Q: The target is the diphtheria toxin repressor from Eubacteriales, or possibly one domain of it.

Target sequence: MYQNRRYSQKKLSPSKEEYLKAIYKLSEKTQSVRSIDLAAYLGFSKPSINNAVAILQEAGLVVKPLGGEIHLTDEGRKQGQIIIAKFQLIKQFLIAYCNVNEQTASEDACKMEHIISDEATFALKKYLNQV

Starting antibody Fv, numbered sequentially along each chain: VH: EVQLVESGGGLVQPGGSLRLSCAASGFTFSGYEMNWVRQAPGKGLEWVSWISSSGSETYYADSVKGRFTISRDNAKNSLSLQMNSLRDEDTAVYYCAREVWWWLVDDPGVWGQGTTVTVSS VL: DIQMTQSPSSVSASVGDRVTITCRASQGIELDLAWYQQKPGKAPKFLIYAASIKASGVPSRFSGSGSGTDFTLTISSLQPEDFATYYCLQLMTHVQTFGGGTKVEIK

Computed backbone of the complex, before any changes:
Amino acid sequence: MYQNRRYSQKKLSPSKEEYLKAIYKLSEKTQSVRSIDLAAYLGFSKPSINNAVAILQEAGLVVKPLGGEIHLTDEGRKQGQIIIAKFQLIKQFLIAYCNVNEQTASEDACKMEHIISDEATFALKKYLNQV
Amino acid sequence: EVQLVESGGGLVQPGGSLRLSCAASGFTFSGYEMNWVRQAPGKGLEWVSWISSSGSETYYADSVKGRFTISRDNAKNSLSLQMNSLRDEDTAVYYCAREVWWWLVDDPGVWGQGTTVTVSS
Amino acid sequence: DIQMTQSPSSVSASVGDRVTITCRASQGIELDLAWYQQKPGKAPKFLIYAASIKASGVPSRFSGSGSGTDFTLTISSLQPEDFATYYCLQLMTHVQTFGGGTKVEIK
């Protein structure tokens, strides 16, 4: 009964997390995302986009009707939010405490967001919450 | 600035119906789960209902199940609570509140000012 | 449903006092506990999430601790603006549960 958590944790490869993050960002302004816009955003081929979307759909993170646009599920939206949160937290730490310039901090946070554990992310958030 | 503004409260007879609305502004409404919370006069807070960011999932307190329906319109940035078969014990101030989730780094501490529902003969 | 037992129901205290409020969950909720402050006639104000992380703008005298079933909100040195009612909330499950509240009153 208490395993009915409010979100589930899906384990995706770092490359598939990049697709999910892109879909999340593109869907902030719209309800759905066209495959052509995702391909342009990421700079990837249409076959690569189609394969990644299929994997994300099998994982329950998106739905794409035949001939239709990509829609985030509630779970897909949660997982995308987690990736964005990790990015922002790591970037904030690098800039504010390590004096890393914004461009380098952004580039490094983009890589680190896919490998940092939830435990380390929580610990970092607690550390930055201390004033 | 992040704001939530409730409306639709009023006086209603037992067995009647009322629809509450909550207008959201200053944030991406469709990215957040939402709650209704109520407080009877002189009493503590009682959670009423929750809705997922897409609106595809909903949950209710046992005290309102079958009588109340939470819904949202993400195109209009609005949250709603349809209240049917109202009872005296439903008399309360009703708040809409943005869900608190530790993964979200924004300051999540947003509640509306509340709207008052009075159920009496 | 997870029941939240909050104690004490009220406390009478003076400015400068240390105040401790507890919540106990009927079963494990990990860190999925929030604390709220409510002043008379006002909407609740969010204080703490994840048991211990303060919301933006919350004074350092407020701290939260605990995990699993036993949780504590501490006000290290009570100020005049802290006289209010405090609520815990479990949000591990979609069906959420408030504690009964703790009214902090001037002695």
């Amino acid at each position: 009964m208490y395993q009915n958590r409010r979100y589930s944790q899906k384990k995706l490869s770092p490359s598939k997390e990049e697709y999910l993050k892109a879909i999340y960002k593109l869907s902030e302004k719209t309800q759905s995302v066209r495959s052509i816009d995702l391909a342009a955003y990421l700079g990837f081929s249409k076959p690569s986009i189609n394969n990644a979307v299929a994997i994300l759909q099998e994982a329950g993170l998106v739905v794409k009707p035949l001939g239709g646009e990509i829609h985030l599920t509630d779970e897909g939206r949660k997982q995308g939010q987690i990736i964005i949160a990790k990015f922002q937290l790591i970037k904030q730490f690098l800039i504010a405490y390590c004096n890393v310039n914004e461009q380098t901090a952004s580039e490094d946070a983009c890589k680190m967001e896919h490998i940092i554990s939830d435990e380390a992310t929580f610990a970092l958030k607690k550390y930055l919450n201390q004033v | 600035e992040v704001q939530l503004v409730e409306s639709g409260g009023g006086l209603v007879q037992p067995g009647g119906s009322l629809r509450l609305s909550c207008a959201a502004s200053g944030f991406t409404f469709s990215g957040y789960e939402m709650n209704w919370v109520r407080q009877a006069p002189g009493k503590g807070l009682e959670w009423v209902s929750w809705i997922s960011s897409s609106g595809s999932e909903t949950y209710y307190a046992d005290s309102v199940k079958g009588r109340f329906t939470i819904s949202r319109d993400n195109a209009k940035n609005s949250l709603s609570l349809q209240m049917n078969s109202l009872r005296d014990e439903d008399t309360a101030v009703y708040y809409c509140a943005r869900e608190v989730w530790w993964w979200l780094v924004d300051d999540p501490g947003v509640w509306g000012q509340g709207t008052t529902v009075t159920v009496s003969s | 449903d997870i029941q939240m037992t909050q104690s004490p129901s009220s406390v009478s205290a003076s400015v400068g006092d240390r105040v401790t409020i507890t919540c106990r969950a009927s079963q494990g909720i990990e860190l999925d506990l929030a604390w709220y402050q409510q002043k008379p006639g006002k909407a609740p104000k969010f204080l703490i999430y994840a048991a211990s992380i303060k919301a933006s703008g919350v004074p350092s005298r407020f701290s939260g601790s605990g995990s699993g079933t036993d949780f504590t909100l501490t006000i290290s040195s009570l100020q005049p603006e802290d006289f209010a009612t405090y609520y815990c909330l479990q949000l591990m499950t979609h069906v959420q549960t408030f504690g009964g509240g703790t009214k902090v009153e001037i002695k």

A: All structures and binding outcomes here are computed predictions, not measurements.

Q: Heavy-chain Ser56 hydrogen-bonds to target Asp74. What does S56D do?

A: It is predicted to destabilize the complex greatly, leaving no reliable pose. The likely cause is repulsion, since a carboxylate now faces Asp74 in place of a hydroxyl donor.

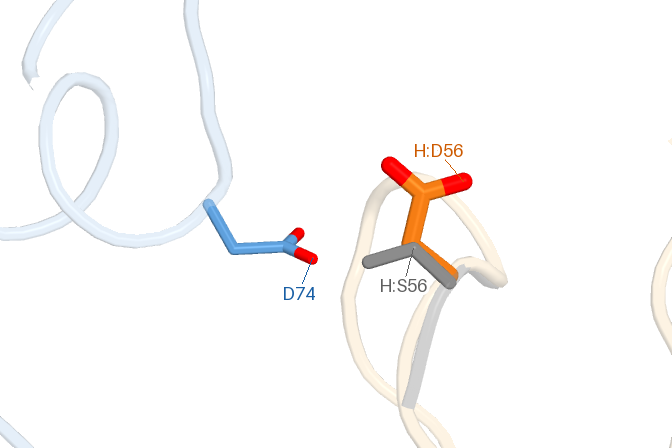
Heavy-chain S56D beside target Asp74, with the old side chain gray, the new one orange and the target blue. Throughout, dashed lines are the polar contacts of just the one model drawn; the text counts only contacts that most of the models share.

Q: Heavy-chain Ser30 grazes target Arg77, while heavy-chain Trp102 rests on target Phe122 and has a backbone hydrogen bond to Lys125. How do S30D and W102L fare together?

A: The predicted effect is strongly negative, and the binding geometry becomes uncertain. Leucine may be too small to replace the indole, but the two mutations cannot be judged separately.

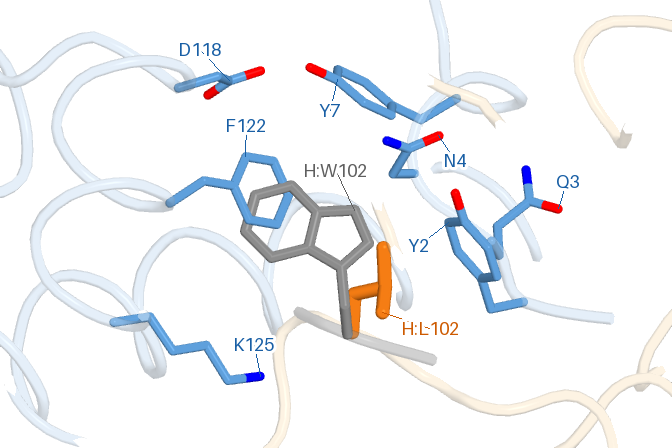
Heavy-chain W102L with target residues including Phe122 and Lys125.

Q: Heavy-chain Val105 lies against target Ala85 and Gln88. What about V105H?

A: Strong destabilization is predicted, with no dependable placement of the antibody. A larger, polar ring probably fits poorly against this helix.

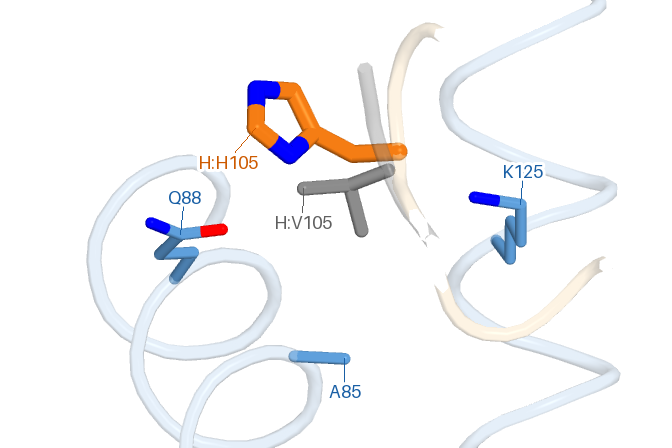
Heavy-chain V105H near target Ala85, Gln88 and Lys125.

Q: Light-chain Glu30 forms a salt bridge with target Arg5. What happens with E30K?

A: This variant has a large negative predicted effect and no clear binding mode. Reversing the charge presumably turns attraction to Arg5 into repulsion.

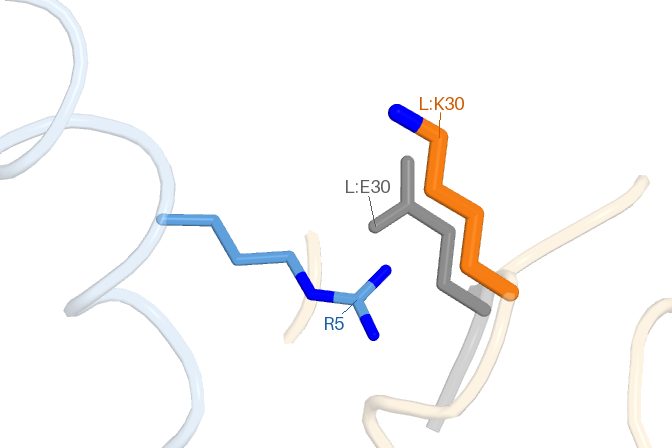
Light-chain E30K beside target Arg5.

Q: Light-chain Thr93 touches target Tyr2 and makes a backbone hydrogen bond to Arg6. And T93G?

A: It is predicted to destabilize the complex severely, and its contacts cannot be trusted. Glycine removes the side chain and may loosen CDR-L3. The starting design remains the running best.

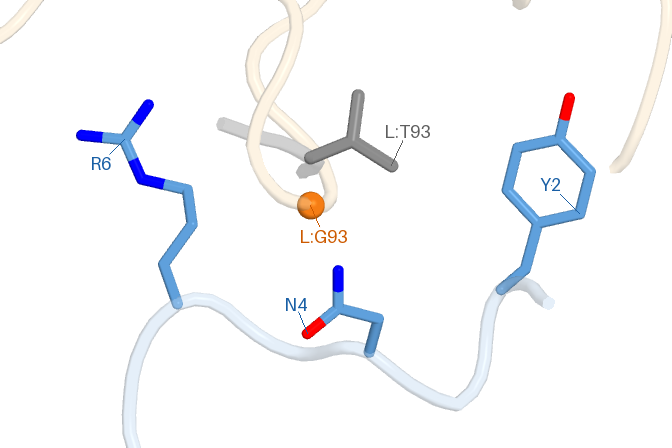
Light-chain T93G with target Tyr2, Asn4 and Arg6.

Q: Heavy-chain Gly31, in CDR-H1, has a backbone hydrogen bond to target Gln81. What does G31N do?

A: It is predicted to stabilize the complex and becomes the running best. Asn31 keeps that bond, adds hydrogen bonds to target Tyr24, Glu28 and Arg77, and rests against Tyr24. An amide both donates and accepts, which probably suits this mixed polar patch. Elsewhere, light-chain Tyr49 loses its hydrogen bond to target Lys125.

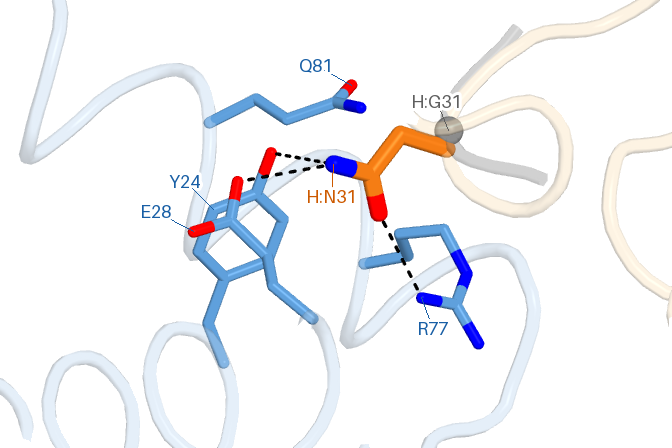
Heavy-chain G31N among target Tyr24, Glu28, Arg77 and Gln81.

Q: In CDR-H3, heavy-chain Trp101 now contacts target Asn4, Tyr7, Lys78 and Ile82. Heavy-chain Trp103 contacts target Ile82, Ala85, Lys86, Asp118 and Thr121. What about W101Y with W103D?

A: The predicted effect is sharply negative, with no credible pose. Aspartate at 103 would remove a broad nonpolar surface and put negative charge near target Asp118, though W101Y may contribute too.

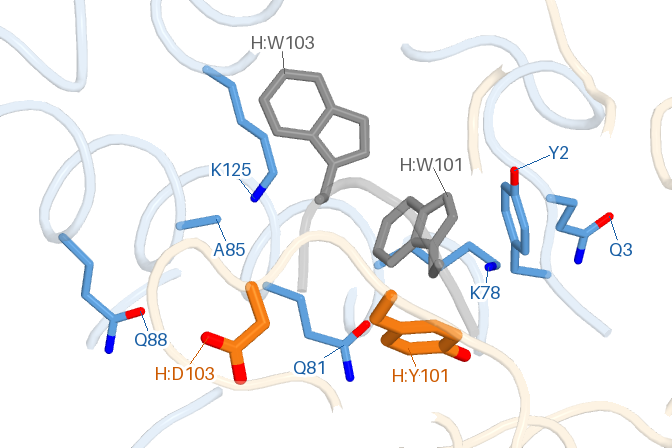
Heavy-chain W101Y and W103D with target residues including Lys78, Gln81 and Ala85.

Q: Suppose that same Trp103 takes the mutation W103Y, alongside light-chain L33Y, where leucine has no consistent target contact?

A: The pair is predicted to destabilize the complex greatly, and the interface is unresolved. Tyrosine's hydroxyl might suit the Trp103 site poorly, or the bulkier light-chain residue might disturb the antibody's own packing.

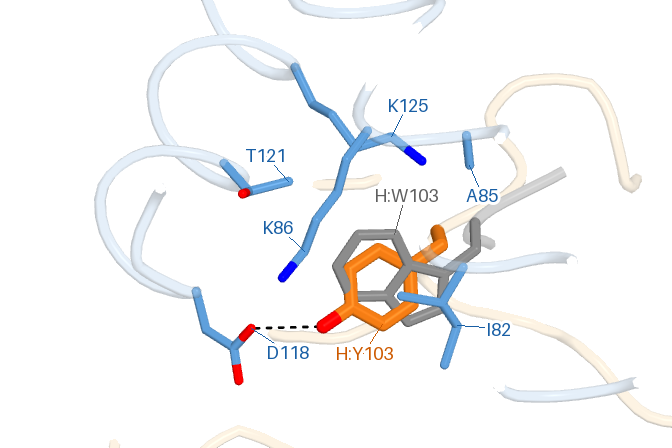
Heavy-chain W103Y with target residues including Ile82, Lys86, Asp118 and Thr121.

Q: Heavy-chain Glu33 forms a salt bridge with target Lys78, and light-chain Ala34 makes no lasting target contact. How do E33Q and A34F do?

A: Their predicted effect is strongly negative, and no reliable arrangement emerges. Losing the charge, crowding the antibody's interior, or both could be responsible.

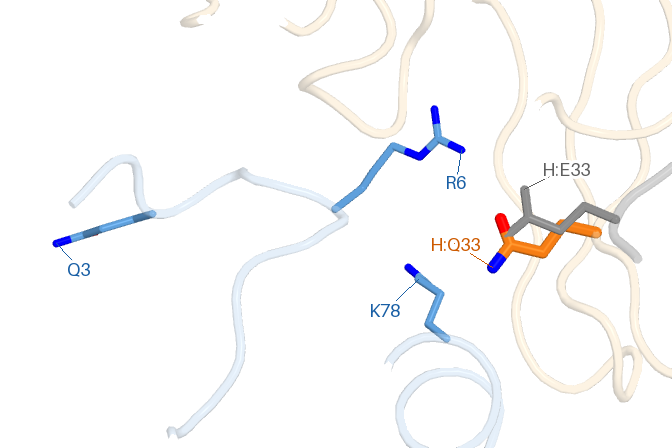
Heavy-chain E33Q near target Gln3, Arg6 and Lys78.

Q: Light-chain Leu31 sits against target Phe122, and light-chain Met92 only brushes target Arg6. What follows from L31M with M92L?

A: The predicted effect is positive, so both join G31N in the running best. Met31 touches target Tyr2 as well as Phe122, and Leu92 lies against target Arg5. Heavy-chain Val105 regains contact with target Ala85, and light-chain Tyr49 its bond to target Lys125. Better nonpolar fit is plausible, but neither mutation can take the credit alone.

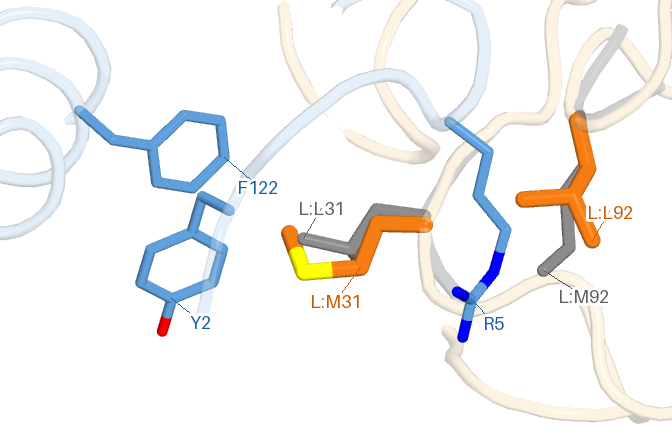
Light-chain L31M and M92L with target Tyr2, Arg5 and Phe122.

Q: Heavy-chain Trp103 here touches target Ile82, Lys86, Asp118 and Thr121. What does W103F do alone?

A: The predicted effect is about neutral, and the running best keeps tryptophan. Phe103 trades target Thr121 for Ala85, while heavy-chain Trp101 and Val105 lose contact with target Gln81 and Ala85, respectively. A nonpolar aromatic ring seems sufficient here.

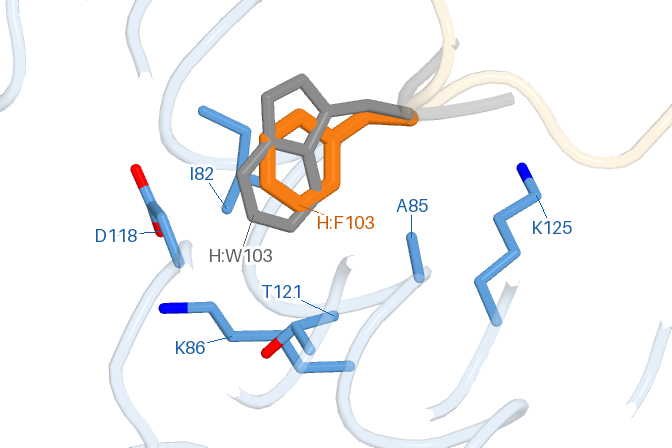
Heavy-chain W103F with target residues including Ile82, Ala85, Lys86 and Asp118.

Q: Heavy-chain Trp102 contacts target Tyr2, Phe122 and Lys125, with a backbone hydrogen bond to Lys125. And W102Y?

A: It is predicted to destabilize the complex. Tyr102 merely skims target Tyr2 and Tyr7, and heavy-chain Val105 loses target Ala85. The larger indole is probably needed to reach Phe122 and Lys125.

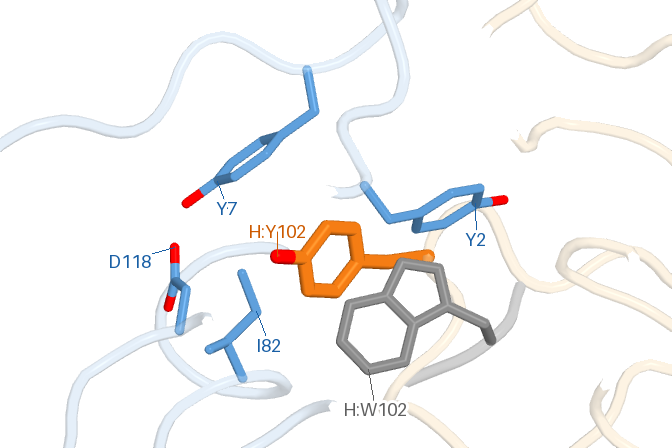
Heavy-chain W102Y with target Tyr2, Tyr7, Ile82 and Asp118.

Q: Light-chain Ile53, in CDR-L2, nestles against target Phe122, Lys125, Lys126 and Asn129. What about I53L?

A: It is predicted to stabilize the complex greatly and is carried into the running best. Leu53 touches the same residues, so its contacts do not explain the gain, though its branching may fit the helix better.

Farther away, heavy-chain Glu99 switches its salt bridge from target Arg6 to Lys78, which heavy-chain Glu33 now also lies against. Less favorably, heavy-chain Glu57 nears the like-charged target Asp74, heavy-chain Trp101 loses target Gln81, and light-chain Tyr49 loses its bond to target Lys125.

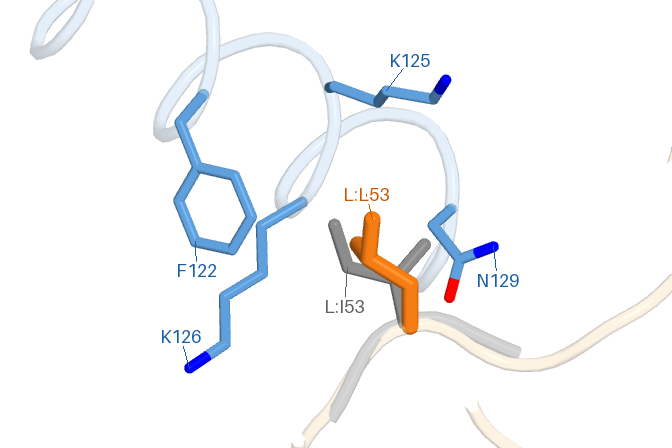
Light-chain I53L against target Phe122, Lys125, Lys126 and Asn129.

Q: Light-chain Lys54 makes a backbone hydrogen bond to target Asn129. How does K54L fare?

A: The predicted effect is negative. The bond survives, so the local contact offers no explanation. The cost may be indirect: heavy-chain Glu99 loses its salt bridge to target Lys78, heavy-chain Glu33 its packing there, and heavy-chain Leu104 its contact with target Gln81.

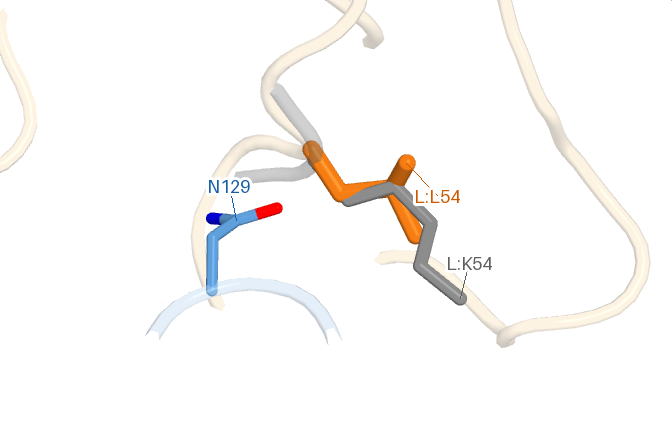
Light-chain K54L beside target Asn129.

Q: With light-chain Leu53 lying on target Phe122, Lys125, Lys126 and Asn129, what does L53F do?

A: A large destabilization is predicted. Phe53 keeps the same neighbors, and hydrogen bonds return from heavy-chain Ser53 to target Asp74 and from light-chain Tyr49 to target Lys125. However, heavy-chain Glu99 loses its bridge to target Lys78, and heavy-chain Trp102 and Leu104 lose target Thr121 and Gln81, respectively. The bulky ring may unseat CDR-H3.

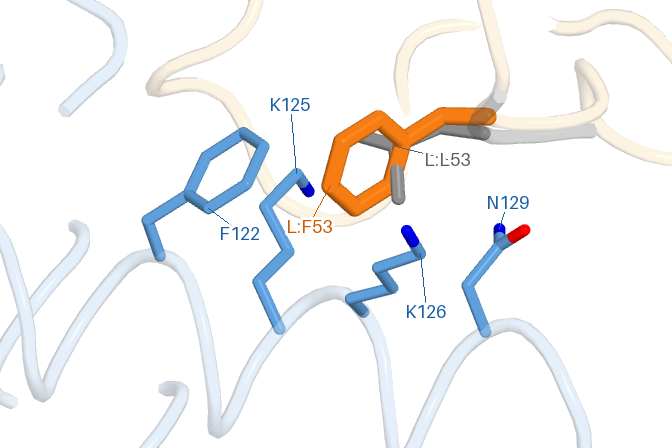
Light-chain L53F against target Phe122, Lys125, Lys126 and Asn129.

Q: Heavy-chain Glu33 now forms salt bridges with target Arg6 and Lys78 and a hydrogen bond to Tyr7. What about E33A?

A: The predicted effect is strongly negative. Ala33 scarcely reaches target Tyr7, and the antibody shifts. Heavy-chain Asn31 loses its bond to target Glu28, and heavy-chain Trp102 loses target Thr121 and its backbone bond to Lys125. New links from heavy-chain Ser53 and Asp106 to target Asp74 and Lys125 do not compensate. The carboxylate apparently anchors the pose.

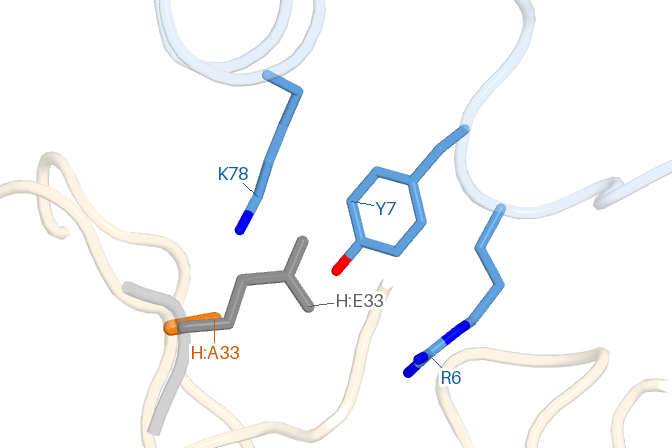
Heavy-chain E33A with target Arg6, Tyr7 and Lys78.

Q: Which design is best overall?

A: The one carrying heavy-chain G31N and light-chain L31M, I53L and M92L. Its complex is predicted to be far more stable than the starting one, with a confidently modelled interface.

Final sequence: VH: EVQLVESGGGLVQPGGSLRLSCAASGFTFSNYEMNWVRQAPGKGLEWVSWISSSGSETYYADSVKGRFTISRDNAKNSLSLQMNSLRDEDTAVYYCAREVWWWLVDDPGVWGQGTTVTVSS VL: DIQMTQSPSSVSASVGDRVTITCRASQGIEMDLAWYQQKPGKAPKFLIYAASLKASGVPSRFSGSGSGTDFTLTISSLQPEDFATYYCLQLLTHVQTFGGGTKVEIK

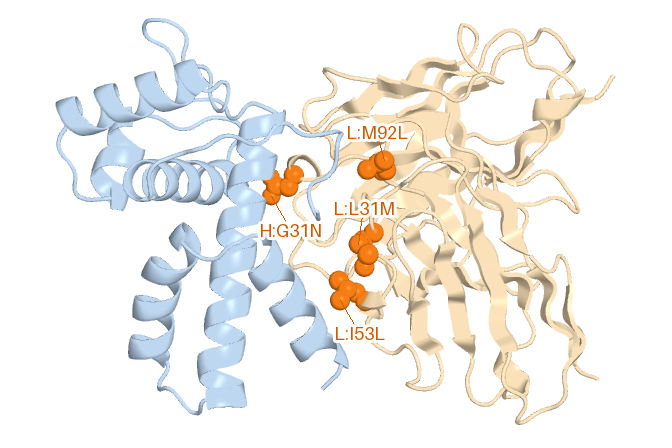
The whole final complex, with the target pale blue, the binder pale orange and the side chains that differ from the start as orange spheres.

Q: What does this target want from a binder?

A: The predictions favor a nonpolar CDR-H3 against the target helices bearing Ile82 and Phe122: heavy-chain Trp101 and Trp102, tryptophan or phenylalanine at 103, Leu104 and a compact Val105. At light-chain 53, they prefer leucine to isoleucine or phenylalanine. Light-chain Met31 and Leu92 are favored as a pair, and Lys54 is best retained.

Around that core, they favor matched polar groups: an amide at heavy-chain 31 for target Tyr24, Glu28 and Arg77, a carboxylate at heavy-chain 33 for target Arg6 and Lys78, and CDR-H2 serines for target Asp74. They argue against an acid at heavy-chain 56, a base at light-chain 30, glycine at light-chain 93, smaller side chains at heavy-chain 33 or 102, and a polar ring at heavy-chain 105.